Engineer: What makes this site chemically awkward for a binder?

Analyst: It asks for two kinds of chemistry at close quarters. The target is a DUF7455 domain-containing protein from Actinomycetes. One loop offers an acid, D21, while L38 and F40 on the strands and I52 and V55 on a helix form a greasy surface. Around them sit H43, H44, K47 and H48, which are polar or basic. A binder has to answer the charges without spoiling the greasy contact.

Engineer: Here are the starting sequences, with residues numbered sequentially along each chain.
Target: MTTTASPDLTASALTAADRCDACGAQGYVRVLMDAGELIFCAHHARKHAETIDRVATHVHDETSKLYEPESAEA
Starting nanobody: QVQLVESGGGLVQAGGSLRLSCAASGSISSDNRMGWYRQAPGKERELVAAISSGGGTNYADSVKGRFTISRDNAKNTVYLQMNSLKPEDTAVYYCNFADIERSLLSGSRVEYWGKGTPVTVSS
How does the starting design sit there?

Analyst: In the model, binder R33 (CDR1) and R109 (CDR3) form salt bridges with target D21. In CDR3, L104 lies against L38, F40, H48 and T51, I100 against D21 and F40, and S103 against L38. S52 in CDR2 touches C23. All of this, structures and binding effects alike, is computed and would need experimental confirmation.

Engineer: Round 1 is G56T, in CDR2. Is it favourable or unfavourable for binding?

Analyst: Neither; it is predicted to be neutral, so the parent stays as it is. G56 has only slight contact with target C23. T56 rests against C23 properly, and binder I100 also reaches A22. These small contacts apparently add too little to matter.

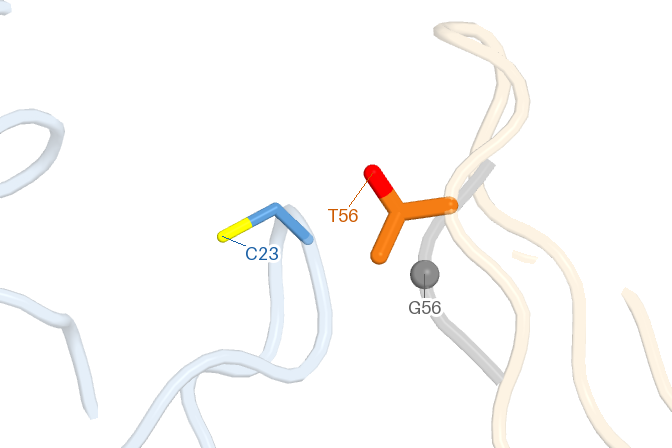
G56T beside target C23, with the old side chain in gray, the new one in orange and the target in blue. These views use one predicted model apiece and draw its polar contacts as dashes; a bond that most other predictions lack is treated as absent in the text.

Engineer: Round 2 is L104H, in CDR3. Does binding go down?

Analyst: Yes, it is predicted to go down, and the parent is kept. L104 covers target L38, F40, H48 and T51. With H104 the model settles on no reliable placement, so there are no new contacts to read. A likely reason is that histidine is more polar than this greasy patch favors.

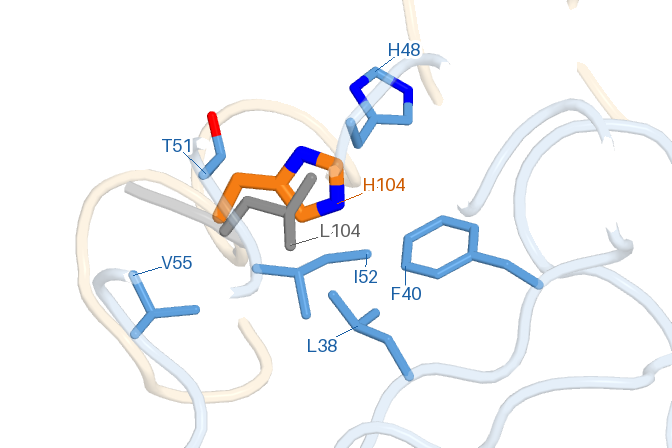
L104H, with target residues L38, F40, H48, T51, I52 and V55.

Engineer: Round 3 tries L104R at the same position. Better or worse than the parent?

Analyst: Worse, by prediction, so the parent is unchanged. Again the leucine contacts have no trustworthy replacement, because the model gives no dependable pose. Arginine's charge probably suits the greasy surface poorly.

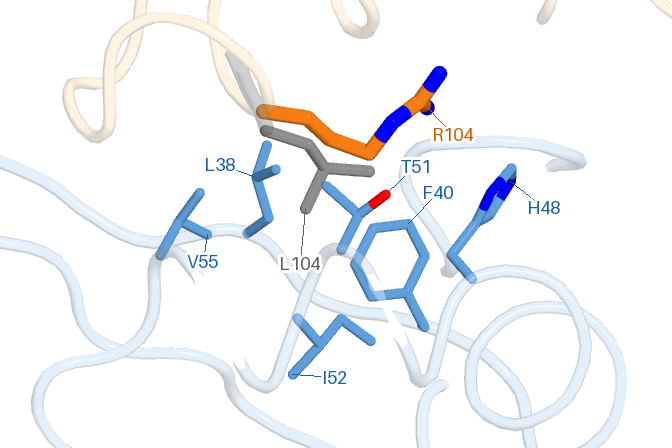
L104R, with target residues L38, F40, H48, T51, I52 and V55.

Engineer: Round 4 is G54D, in CDR2. Favourable or unfavourable?

Analyst: Favourable, and by a large predicted margin; G54D becomes the new parent. G54 hardly meets target A22. D54 hydrogen-bonds to H43 and H44 and forms a salt bridge with K47. The whole pose shifts: R33 gains a hydrogen bond to the backbone of D21 and N58 one to the backbone of C23, while R109 loses its backbone pairing with A35. The simplest inference is that an acid suits this basic corner of the target.

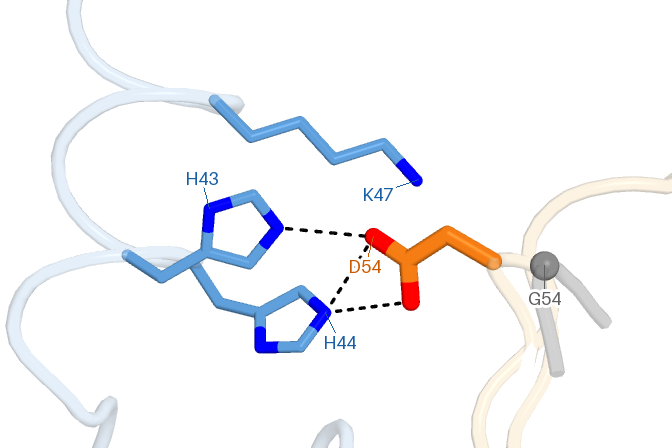
G54D, with target residues H43, H44 and K47.

Engineer: Round 5 is R33S, in CDR1. After this mutation, is binding going down?

Analyst: Yes, it is predicted to go down, and the parent stays. In the parent, R33 packs against target D21 and A22 and hydrogen-bonds to the backbone of D21. S33 still hydrogen-bonds to the backbone there, at D21 and A22, but no longer packs on D21. Binder R109 also loses its contact with L38. Serine is shorter and uncharged, which probably makes it a weaker partner for the acid.

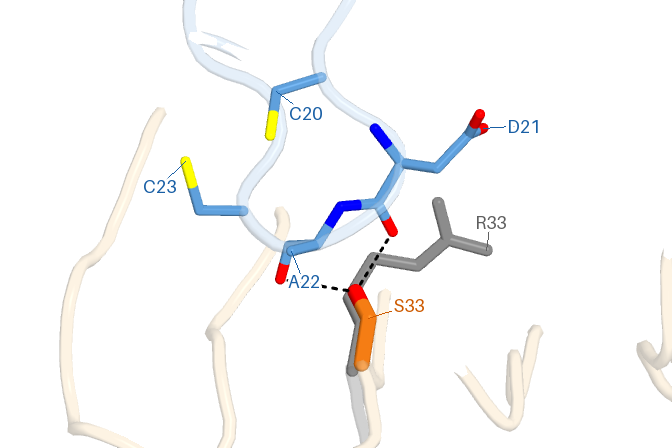
R33S, with target residues C20, D21, A22 and C23.

Engineer: Round 6 combines two CDR3 mutations, A98R and S103A. Would the pair bind better or worse than the parent?

Analyst: Better, by prediction, and both mutations carry forward into the new parent. A98 barely meets target D21, whereas R98 forms a salt bridge with it. Position 103 rests on L38 before and after. Elsewhere, R33 switches its hydrogen bond from the backbone of D21 to that of C20, and L104 loses F40. The new charge pairing is a plausible reason for the gain, but this round alone cannot divide the credit.

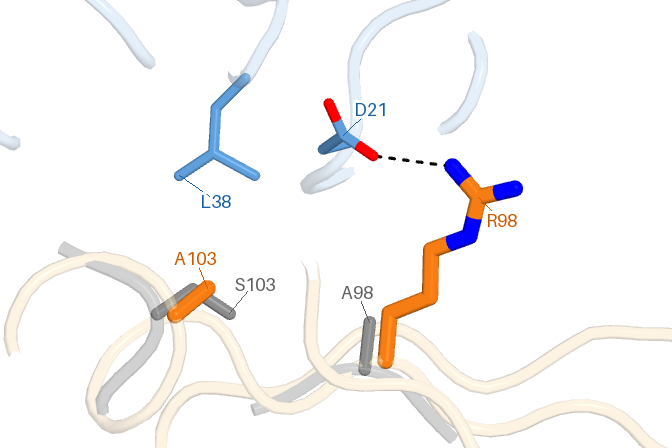
A98R and S103A, with target residues D21 and L38.

Engineer: Round 7 is L104I. Favourable or unfavourable?

Analyst: Unfavourable, with a large predicted loss; the parent stays. L104 touches target L38, H48 and T51. I104 keeps H48 and T51 and gains F40, but gives up L38, and R109 stops packing on D21. Both side chains are greasy, so the difference probably lies in isoleucine's branched shape.

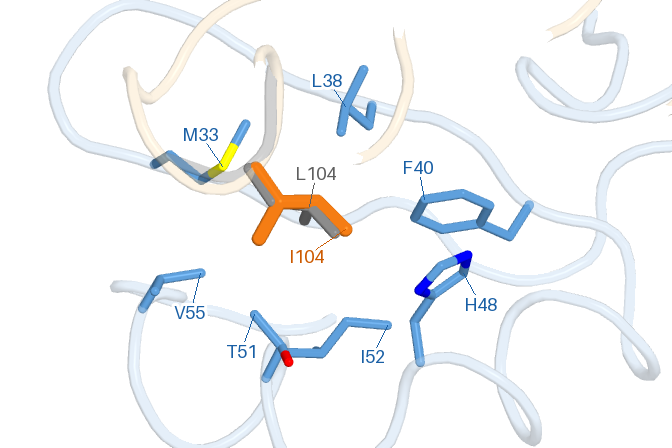
L104I, with target residues M33, L38, F40, H48, T51, I52 and V55.

Engineer: Round 8 is R98M. Does binding go down?

Analyst: Yes, it is predicted to fall far, so the parent is kept. The salt bridge from R98 to target D21 disappears, and M98 only grazes D21 and L38. Binder D31 gains a salt bridge with K47, yet R109 loses its packing on D21 and L38. Methionine has length but no charge, which likely leaves the acid poorly answered.

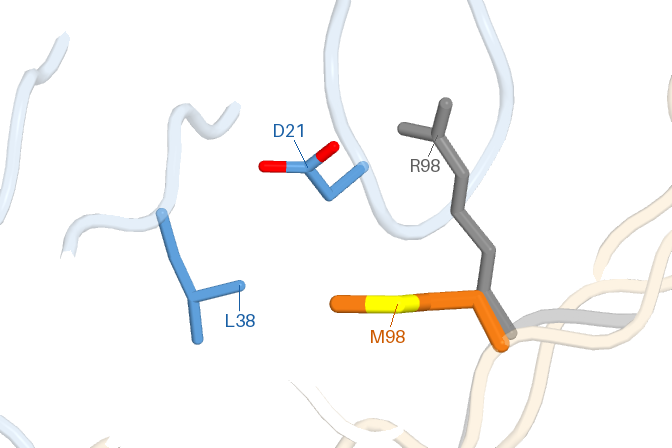
R98M, with target residues D21 and L38.

Engineer: Round 9 is R98S. Better or worse than the parent?

Analyst: Far worse, by prediction, and the parent stays. S98 leaves only marginal contact with target D21 in place of the salt bridge. D31 again picks up K47, which evidently does not compensate. A small, neutral side chain presumably cannot do arginine's job here.

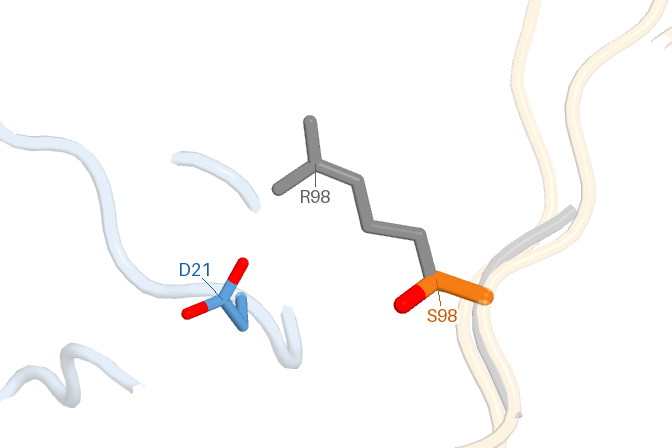
R98S, with target residue D21.

Engineer: Round 10 is I100K, also in CDR3. Favourable or unfavourable?

Analyst: Unfavourable, with a large predicted loss; the parent is unchanged. I100 packs against target D21, A22, F40 and H48. For K100 the model offers no pose worth trusting, so its contacts stay unknown. A charged side chain is probably a poor substitute for a greasy one here, even with D21 nearby.

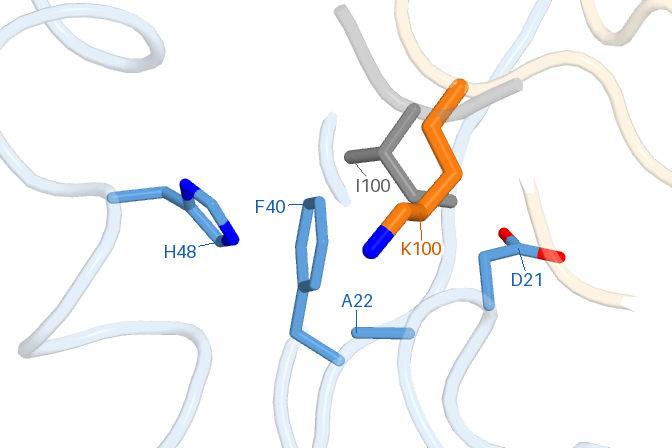
I100K, with target residues D21, A22, F40 and H48.

Engineer: Round 11 is R109S, near the end of CDR3. After it, is binding going down?

Analyst: Yes, far down in the predictions, and the parent stays. R109 holds target D21 by a salt bridge and packs on D21 and L38. S109 has little more than a brush with E37. L104 gains F40, but that does not rescue the design. The likeliest cause is the loss of arginine's charge and reach.

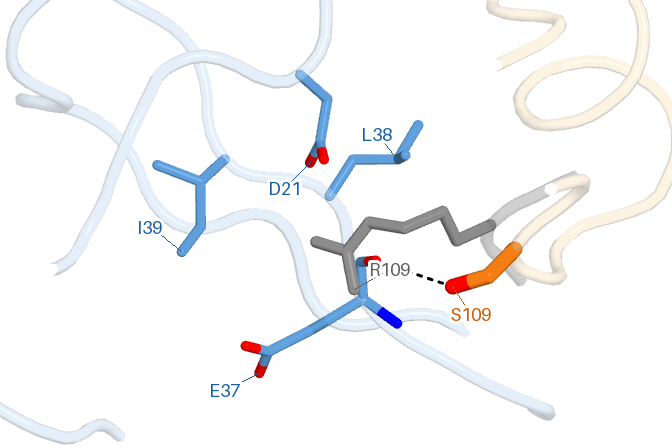
R109S, with target residues D21, E37, L38 and I39.

Engineer: Round 12 is R98N. Would it bind better or worse than the parent?

Analyst: Worse, by prediction, so the parent is kept. N98 exchanges the salt bridge with target D21 for a hydrogen bond to that residue's backbone. Asparagine is polar but neutral, and this contact seems not to replace a charge pairing.

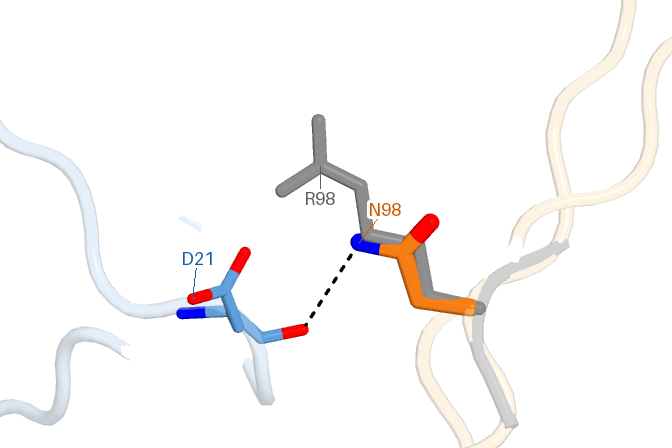
R98N, with target residue D21.

Engineer: Round 13 is S108L, in CDR3. Favourable or unfavourable?

Analyst: Unfavourable, by prediction; the parent stays. Both S108 and L108 pack on target A35, so the direct contact looks unchanged. Around it, G107 loses its backbone hydrogen bond with A35, R33 its packing on D21, and R109 its packing on L38. New contacts from D31 and S53 to K47 do not make up for this. Leucine's extra bulk may be what disturbs the neighbours.

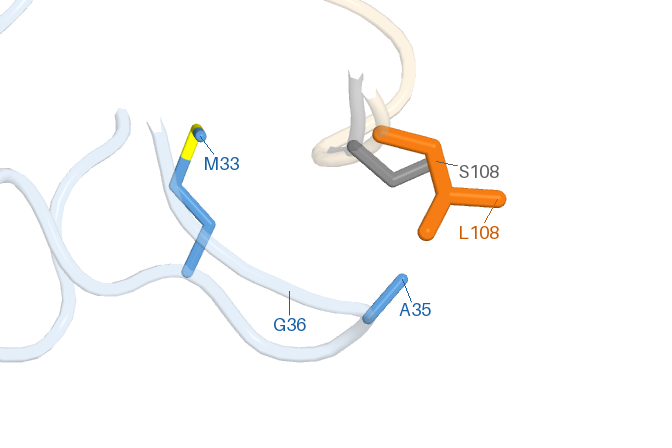
S108L, with target residues M33, A35 and G36.

Engineer: Round 14 is A103Y. Does binding go down?

Analyst: Yes, it is predicted to go far down, and the parent is kept. A103 packs on target L38. With Y103 the model finds no convincing pose, so the contacts cannot explain the loss. Tyrosine's much larger size is a reasonable suspect.

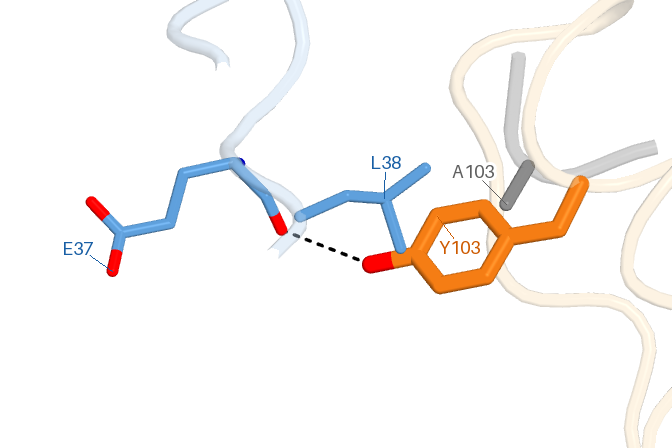
A103Y, with target residues E37 and L38.

Engineer: Round 15 is L104F. Better or worse than the parent?

Analyst: Better, by prediction, and L104F joins the new parent. L104 packs on target L38, H48 and T51. F104 keeps all three and adds F40, I52 and V55. A large, greasy aromatic ring probably covers more of this surface.

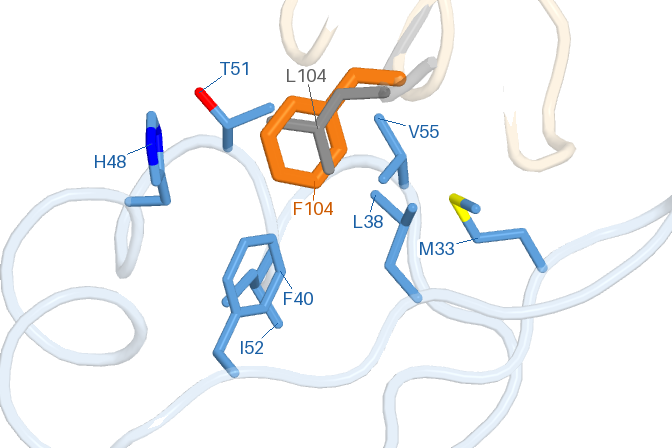
L104F, with target residues M33, L38, F40, H48, T51, I52 and V55.

Engineer: Round 16 is G56R. Favourable or unfavourable?

Analyst: Neither; it is predicted to be neutral, and the parent stays. G56 barely meets target C23, while R56 packs on H43 and hydrogen-bonds to it. The contacts do not show why this brings no gain.

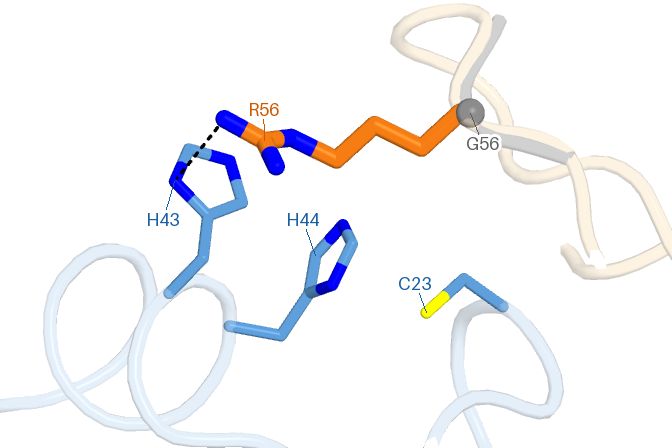
G56R, with target residues C23, H43 and H44.

Engineer: Round 17 is G107S, in CDR3. After it, is binding going down?

Analyst: No, it is predicted to stay level, so the parent is unchanged. The backbone hydrogen bonds to target A35 and G36 survive, and S107 adds packing on D34. Keeping the backbone pairing probably matters more than this small side chain.

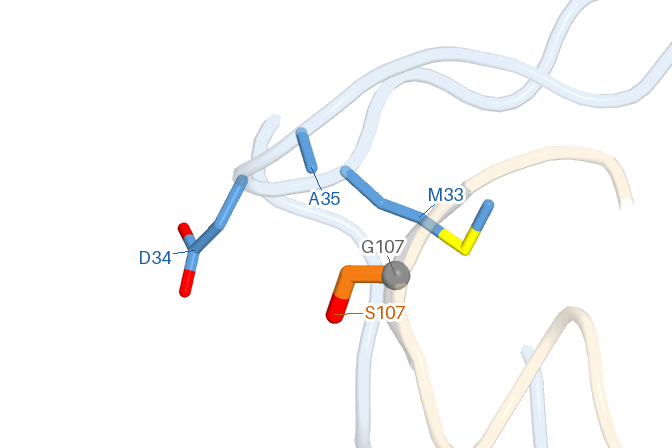
G107S, with target residues M33, D34 and A35.

Engineer: Round 18 pairs S52R in CDR2 with S108M in CDR3. Better or worse than the parent?

Analyst: Far worse, by prediction, and the parent stays. S52 packs on target C23. R52 touches A22, C23 and H44 and hydrogen-bonds to H44, but brings its positive charge close to K47. D54 loses its hydrogen bonds to H43 and H44. M108 still packs on A35. Like charges meeting may contribute, though the two mutations cannot be separated.

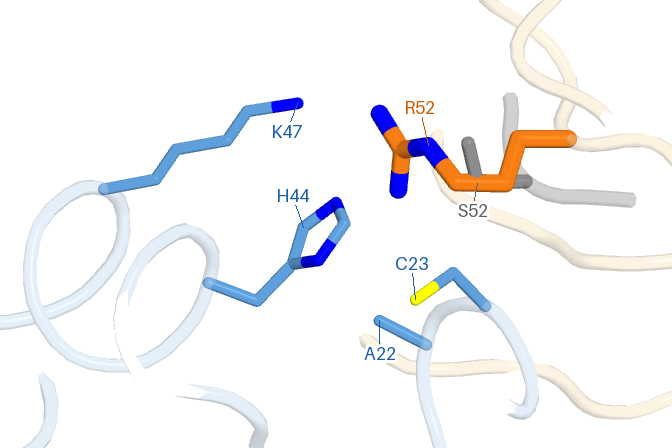
S52R, with target residues A22, C23, H44 and K47.

Engineer: Which design stands as the best, then?

Analyst: The one from round 15, carrying G54D, A98R, S103A and L104F. It is predicted to bind far better than the starting design, through an interface the model places with confidence.
Final design: QVQLVESGGGLVQAGGSLRLSCAASGSISSDNRMGWYRQAPGKERELVAAISSDGGTNYADSVKGRFTISRDNAKNTVYLQMNSLKPEDTAVYYCNFRDIERAFLSGSRVEYWGKGTPVTVSS

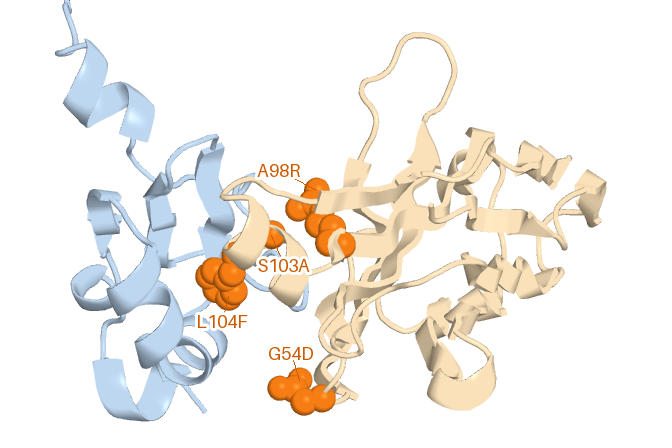
The whole final complex, target in pale blue and binder in pale orange, with the side chains that differ from the start as orange spheres.

Engineer: What does this target want from a binder?

Analyst: The predictions favor positive charge around target D21. Arginine serves at binder positions 33, 98 and 109, and every neutral replacement tried there loses. At 98, even a hydrogen bond to the D21 backbone falls short.

The greasy surface favors phenylalanine at 104, then leucine; histidine, arginine and isoleucine all do worse. Isoleucine at 100 belongs to the same contact, and lysine is a poor swap.

Near H43, H44 and K47, an acid at 54 is favored. Arginine at 52 is best avoided, with some doubt, since it was tried only alongside S108M.

Where CDR3 runs close to the target, small side chains look safer. Tyrosine at 103 and leucine at 108 both lose, although alanine's own benefit over serine at 103 was never isolated. Positions 56 and 107 tolerate the changes tried, but offer no predicted gain.